# Fitting a helical minibinder to a plant peroxygenase

The site on Probable peroxygenase 7 from Arabidopsis thaliana poses a problem of mixed chemistry. Its helices expose aromatic and aliphatic side chains, bordered by arginines and lysines. A binder must cover this greasy surface while accommodating the polar groups around it.

Here a 72-residue minibinder meets the site with its first and third helices. All structures and effects on binding are computed, not measured, and may be mistaken.

Target sequence: MSHQTVALASKAKSPKPKRGKLDKEKMTALEKHVSFFDRNKDGTVYPWETYQGFRALGTGRLLAAFVAIFINMGLSKKTRPGKGFSPLFPIDVKNSHLCMHGSDTDVYDDDGRFVESKFEEIFNKHARTHKDALTAEEIQKMLKTNRDPFDITGWLSDYGEWKILHTLAQDKNGLLSEKSVRAIYDGSLFHQLEKKRSSSSSRGKKQKLP

Starting binder: SEDDEDMLIILKFLTDISRYYGKDDFAERAAEAYARVKRRIENGEDVKEQNLREVIRLLREFFALFFASWNQ

Here is the predicted structure of the unmutated complex.
Amino acid sequence: MSHQTVALASKAKSPKPKRGKLDKEKMTALEKHVSFFDRNKDGTVYPWETYQGFRALGTGRLLAAFVAIFINMGLSKKTRPGKGFSPLFPIDVKNSHLCMHGSDTDVYDDDGRFVESKFEEIFNKHARTHKDALTAEEIQKMLKTNRDPFDITGWLSDYGEWKILHTLAQDKNGLLSEKSVRAIYDGSLFHQLEKKRSSSSSRGKKQKLP
Amino acid sequence: SEDDEDMLIILKFLTDISRYYGKDDFAERAAEAYARVKRRIENGEDVKEQNLREVIRLLREFFALFFASWNQ
Repeated sequence: MSHQTVALASKAKSPKPKRGKLDKEKMTALEKHVSFFDRNKDGTVYPWETYQGFRALGTGRLLAAFVAIFINMGLSKKTRPGKGFSPLFPIDVKNSHLCMHGSDTDVYDDDGRFVESKFEEIFNKHARTHKDALTAEEIQKMLKTNRDPFDITGWLSDYGEWKILHTLAQDKNGLLSEKSVRAIYDGSLFHQLEKKRSSSSSRGKKQKLP
Repeated sequence: SEDDEDMLIILKFLTDISRYYGKDDFAERAAEAYARVKRRIENGEDVKEQNLREVIRLLREFFALFFASWNQ
């Protein structure tokens, strides 16, 4: 958001109809995947849709329930400016970009495109134990380094989301590979996992859970 | 088991998030619950319902603590 005013003036966007891809795209990996969870395509994600999405990705039932409640409670109000409290904690998909604040990396440009050089900077700075993977400790250190001291609430949301993503995508050794992090930032991870499970399921029969 | 792993992950989340957010008393209780639940699981104790009730009690308290912060 190098100065949203300049970006708005130079981009000449149509911000409201298409959702926030005009203004800022310091989107979390979770925001990029929101359309994955909007099962009925009504533009709103309820906690049970969040739960169903994580279950489809192989998350255990207790953790999926916790994560769904955590995400929806943490993000709902941020996606509903000017609207009152809703006890179902809906997430308004078109306003998901409002959940991104100065605590994020600059991996997304103003159009929501993936910025390869900023992504590489993450690994150059923080992948000290393994060159192509991050440990949980390195992820936590990265989040502290990128924290905007004037946006503590934004950082806390990113911290929780990153712990969820690490839990979902870590390998056997607890490492989050560069490929997995890239898929998180470009928004393709959940689609890739769902497609892979569909192909395996016509063979592995959906035995997602033993 | 999957539920056992989930409970430990949840307790670690509660500890880490609460500690960062300055809720030190709650974070300490969550960390103590993590140690108890982990020890019971490692010892092969058949107390899954007791563990789950402990996790659910902490979850209710966690969300009550953070509801005001997230909806202020």

Each design is made from, and compared with, the best so far, called the incumbent. Mutations always refer to the binder.

## Design 1: F13D+Y21I

F13D+Y21I is predicted to improve binding and becomes the incumbent. In helix 1, I21 keeps the tyrosine's contact with target L156 and adds W155, suggesting that a compact aliphatic group suits this patch. D13 stays against target K163, a complementary charge, but gives up F66 and I164. Neither mutation can be credited alone.

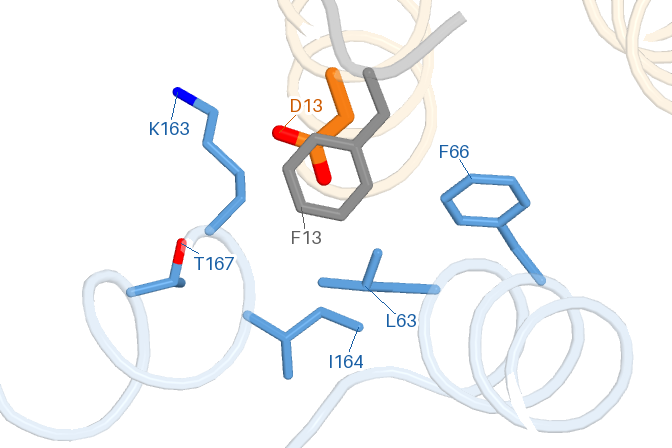
F13D beside target F66, K163 and I164, with the old side chain gray, the new one orange and target residues blue. Only one of the repeated predictions is pictured each time, with dashes for its possible hydrogen bonds; the description keeps to bonds found in a majority of the models.

## Design 2: D3E+I17V

The calculation disfavors D3E+I17V. The longer acid at binder position 3 loses the salt bridge to target R61, although binder E2 forms one instead. V17, a carbon shorter than isoleucine, still reaches target Y159 but no longer G160, so looser packing along helix 1 may contribute.

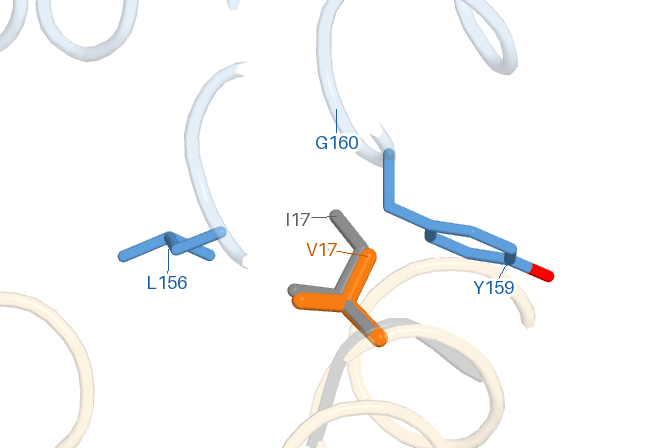
I17V with target L156, Y159 and G160.

## Design 3: D3E+F63L

D3E+F63L brings a large predicted loss. Binder F63, in helix 3, spans target F66, I69, F70 and M73, whereas leucine here retains only I69 and M73. Losing contact with the aromatic rings is a plausible cause, though E3 also forfeits the salt bridge to target R61.

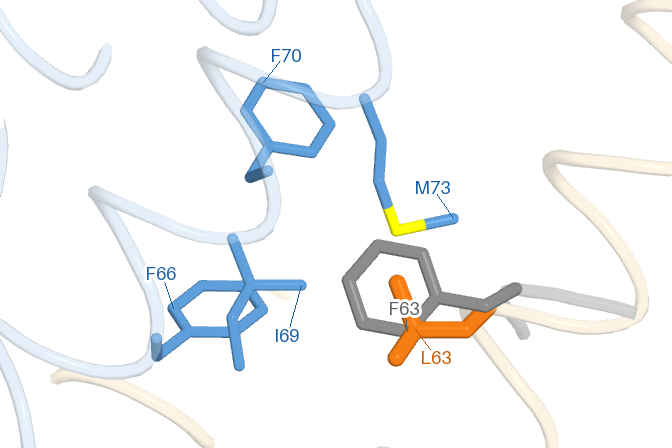
F63L facing target F66, I69, F70 and M73.

## Design 4: I10W+I21Y

I10W+I21Y is strongly disfavored by the calculation. The binder can no longer be placed reliably, so its new contacts are unknown. I10 had nestled among target L62, L63 and F66, where an indole may be too bulky. Restoring Y21 also undoes part of design 1.

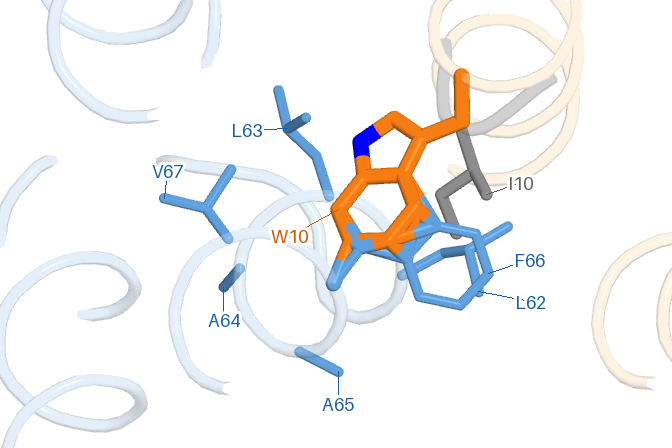
I10W near target L62, L63 and F66.

## Design 5: I21V+F67Y+S69I

I21V+F67Y+S69I leaves predicted binding about the same, and the incumbent stays. V21 preserves the contacts with target W155 and L156. In helix 3, isoleucine reaches target I152, T153 and L156, where serine only grazed T153, but Y67 loses target F85 and F89. These changes may offset one another, or each may be small.

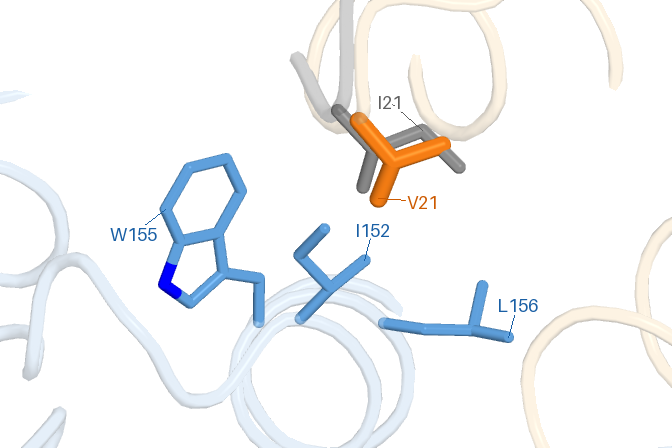
I21V with target I152, W155 and L156.

## Design 6: Y20E+F62K

Y20E+F62K is predicted to impair binding severely. Binder Y20 lies against target Q140, K144, R147, W155 and Y159, and hydrogen-bonds to R147. Glutamate covers less of this surface, although its charge seems suited to the basic neighbors. K62 abandons the phenylalanine's contact with target F70. Both mutations remove aromatic packing, which probably explains the cost.

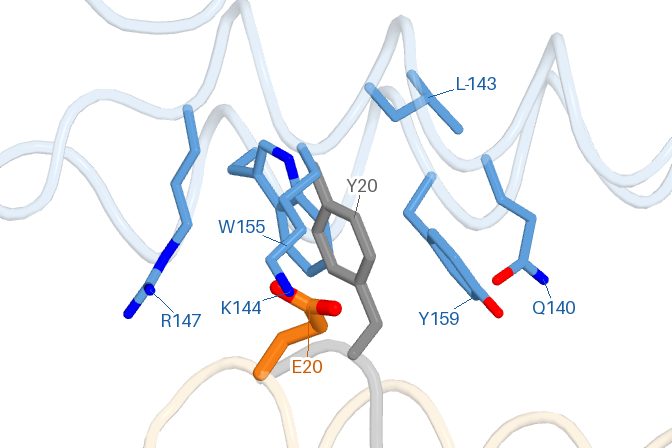
Y20E among target Q140, K144, R147, W155 and Y159.

## Design 7: D13F+L14M

D13F+L14M gives a slight predicted gain, and both mutations are carried forward. Where aspartate met only target K163, the restored phenylalanine also touches F66, F70, G160 and I164. M14 rests on target F66, as leucine did. Extra nonpolar burial may help, but the benefit is modest for so much added contact.

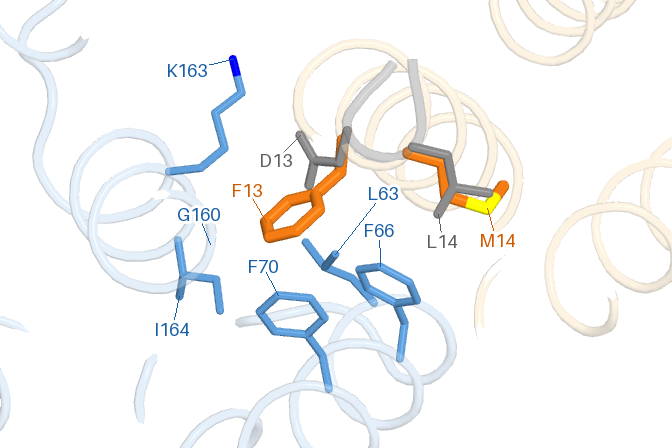
D13F+L14M with target F66, F70, G160, K163 and I164.

## Design 8: D3E+I41V

With D3E+I41V, the prediction is essentially unchanged. E3 touches target L62 but loses the salt bridge to R61, suggesting that this ion pair matters little. Binder position 41, in helix 2, makes no lasting contact with either side chain.

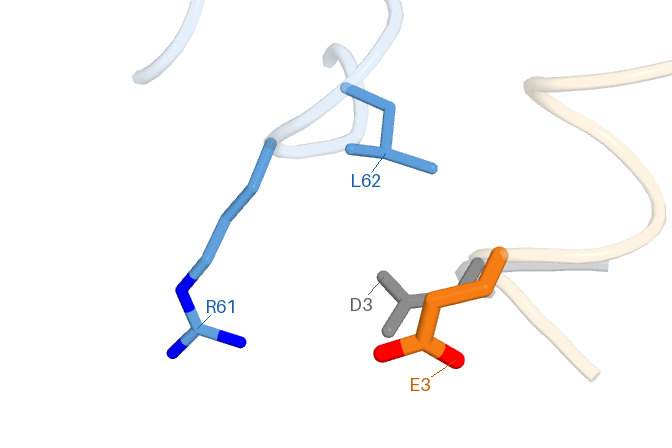
D3E beside target R61 and L62.

## Design 9: I21V+L59M+S69I

The calculation places I21V+L59M+S69I level with the incumbent, which is retained. V21 touches target W155 as well as L156, and M59 takes over leucine's contact with target F66. Binder I69 adds target I152 and L156 while keeping a backbone hydrogen bond to T153. Meanwhile, binder D3 and D6 lose polar links to target R61, perhaps cancelling the added packing.

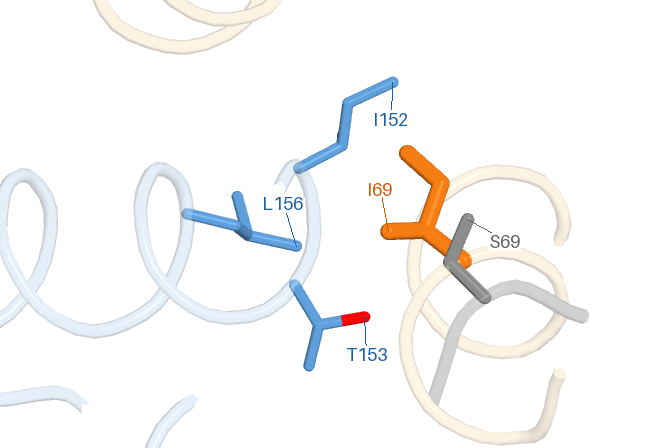
S69I with target I152, T153 and L156.

## Design 10: D3L+I56L

D3L+I56L yields neither a predicted gain nor a loss. L3 remains against target L62 but cannot form a salt bridge with R61, further evidence that this binder charge is dispensable. Position 56 in helix 3 has no steady target partner before or after.

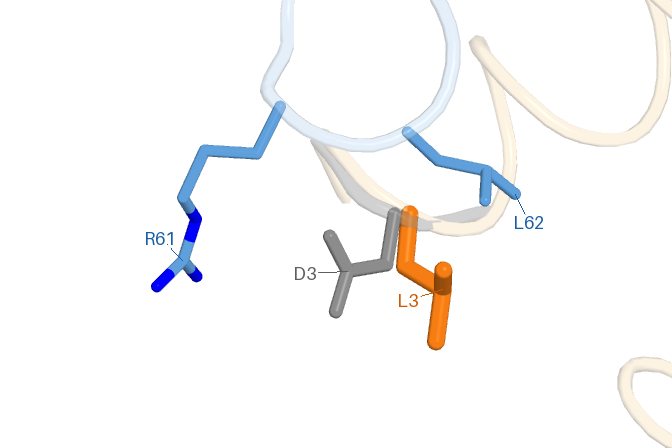
D3L beside target R61 and L62.

## Design 11: M7Y+M14I+F63I

A large predicted loss follows M7Y+M14I+F63I. Y7 makes fuller contact with target L62, and I14 still meets target F66. Binder I63, however, keeps only target M73, losing F66, I69 and F70. As in design 3, reduced coverage from position 63 is the likeliest cause, although it is not isolated.

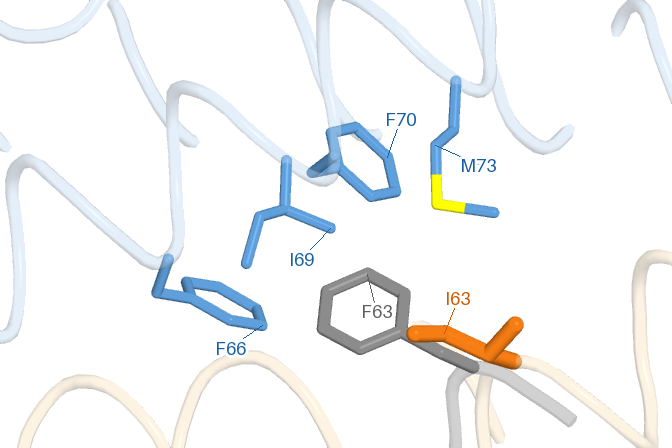
F63I facing target F66, I69, F70 and M73.

## Design 12: L59M+F66M+S69I

L59M+F66M+S69I is favored by the calculation and becomes the incumbent. All three mutations lie in helix 3. Binder M59 and M66 keep their predecessors' partners, target F66 and L156 respectively, while binder I69 adds target I152 and L156.

Design 9 shared L59M and S69I without benefit, so the difference lies in adding F66M, keeping I21, or both. A flexible methionine may let neighboring side chains settle around target L156, but the contacts do not establish this.

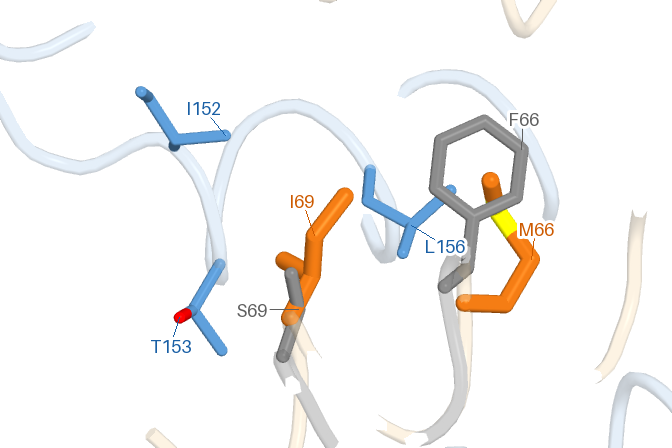
S69I+F66M with target I152, T153 and L156.

## Design 13: I21V+F67G+W70M

I21V+F67G+W70M makes little difference to predicted binding. V21 keeps isoleucine's partners, but G67 loses target F85 and F89, and M70 gives up target F70 and the hydrogen bond to S157. Binder M66 now reaches target F70 and M73, which may compensate for the missing rings.

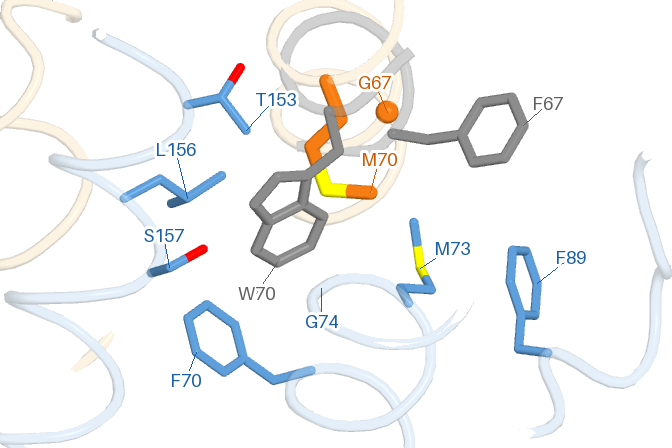
W70M+F67G near target F70, M73, G74, F89 and S157.

## Design 14: D6W+Y20M

The calculation strongly disfavors D6W+Y20M. Binder D6 hydrogen-bonds to the backbone of target R61, L62 and L63, at the start of a helix, where exposed amides suit a carboxylate. Tryptophan finds other contacts but loses these bonds. M20 retains target K144, W155 and Y159 but no longer lies against Q140 or R147, despite a backbone hydrogen bond to the latter. Either mutation could be costly.

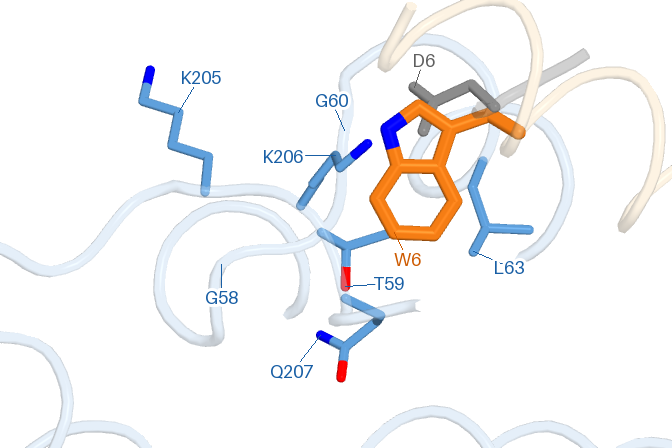
D6W near target T59, G60, L63, K206 and Q207.

## Design 15: I21W+M66L+W70L

I21W+M66L+W70L is predicted to impair binding greatly. The binder shifts, and all three positions lose target L156. W21 meets target I152 instead, L66 moves to target F70 and M73, and L70 retains only M73. One reading is that tryptophan overfills the space at position 21 and displaces the binder.

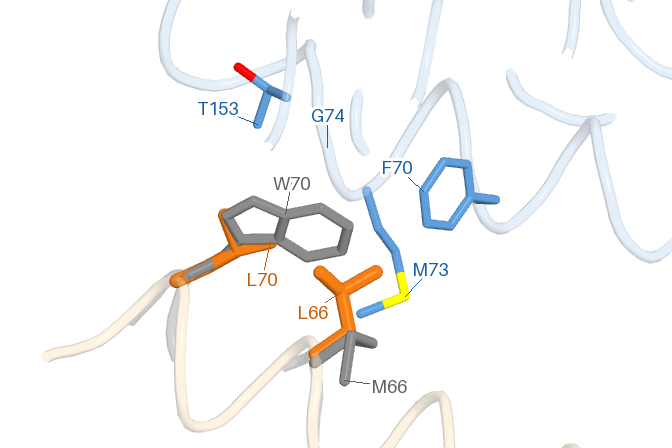
W70L+M66L near target F70, M73, G74 and T153, with the old binder laid onto the new pose.

## Design 16: F13D+W70Y

F13D+W70Y is roughly neutral in the calculation. D13 loses target F66 and I164 but stays beside K163 and hydrogen-bonds to T167. Y70 leaves target F70 and M73, adds T153 and bonds to the backbone of S157. New polar interactions may balance the lost packing.

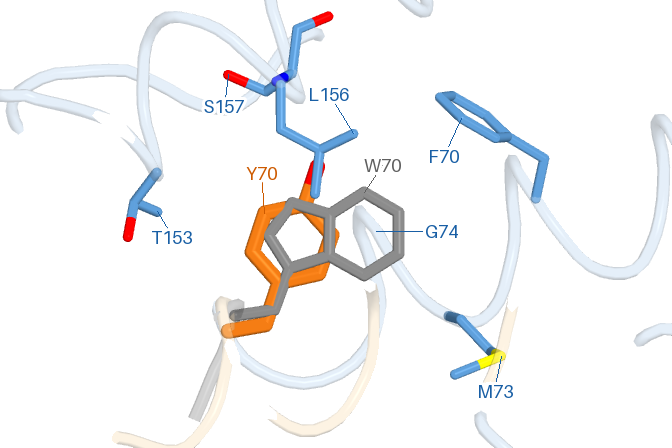
W70Y with target G74, T153, L156 and S157.

## Design 17: F63L+W70V+N71W

Predicted binding holds steady with F63L+W70V+N71W. Unlike in design 3, binder L63 reaches target F66, I69, F70 and M73, suggesting that coverage matters more than aromaticity itself. V70 loses much of the tryptophan's packing. W71 may compensate by meeting target S76, K77, F85 and F89, where asparagine only brushed K77.

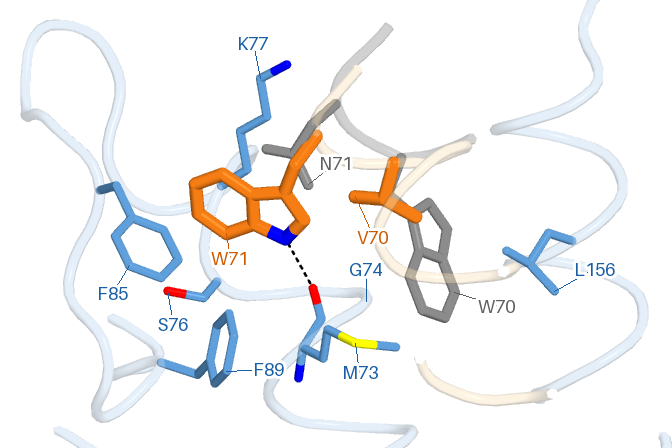
W70V+N71W near target M73, G74, S76, K77, F85 and F89.

## Design 18: E2D+Q50E+V55F

E2D+Q50E+V55F is neither favored nor disfavored by the calculation. The shorter D2 leaves target G60 and the R61 backbone for K205, with no apparent cost. Binder positions 50 and 55, in helix 3, form no persistent target contacts in either design.

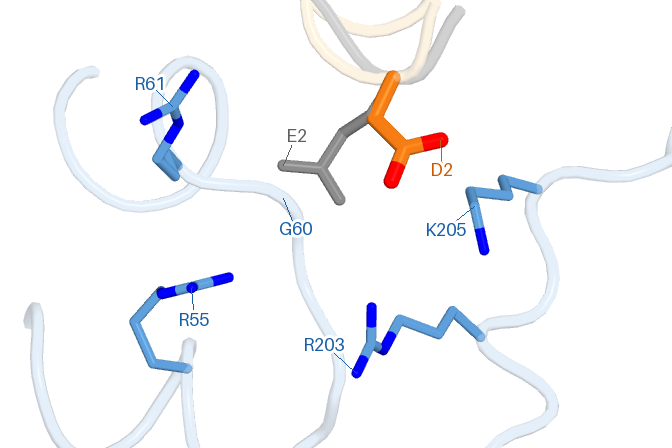
E2D near target G60, R61 and K205.

## What the target wants from a binder

Design 12 is the best overall, with a large predicted gain over the start. It carries L14M+Y21I+L59M+F66M+S69I.

Final binder: SEDDEDMLIILKFMTDISRYIGKDDFAERAAEAYARVKRRIENGEDVKEQNLREVIRLMREFFALMFAIWNQ

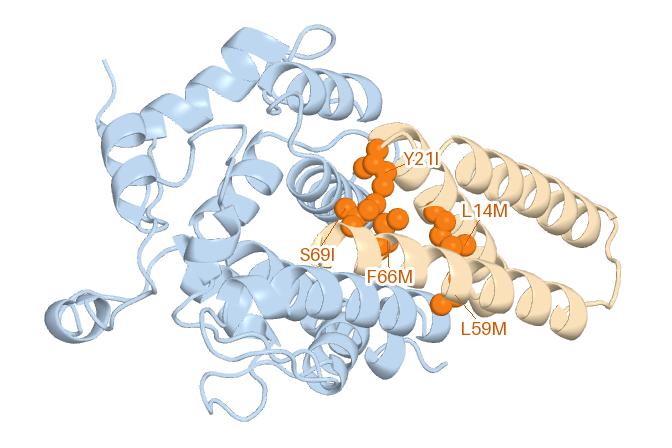
The final complex, with the target pale blue, the binder pale orange and side chains that differ from the start as orange spheres.

The predictions favor broad nonpolar coverage with a few well-placed polar groups, although grouped mutations make each position's role an inference. Binder position 63 should span target F66, I69, F70 and M73, which phenylalanine does most dependably, with binder I10, M14, M59 and F62 covering the same patch. Around target L156, the favored combination is binder I21, M66 and I69, with I17 nearby against target Y159 and G160. At the edges, the calculation prefers binder D6 for the target's exposed backbone and binder Y20 for the surface around target R147 and W155.

Binder positions 2, 3, 13, 67 and 70 accept varied side chains in at least some combinations, and position 21 tolerates valine. The predictions argue against bulky aromatics at positions 6, 10 and 21, lysine at 62, and replacements that shrink the surface covered from positions 17, 20 or 63.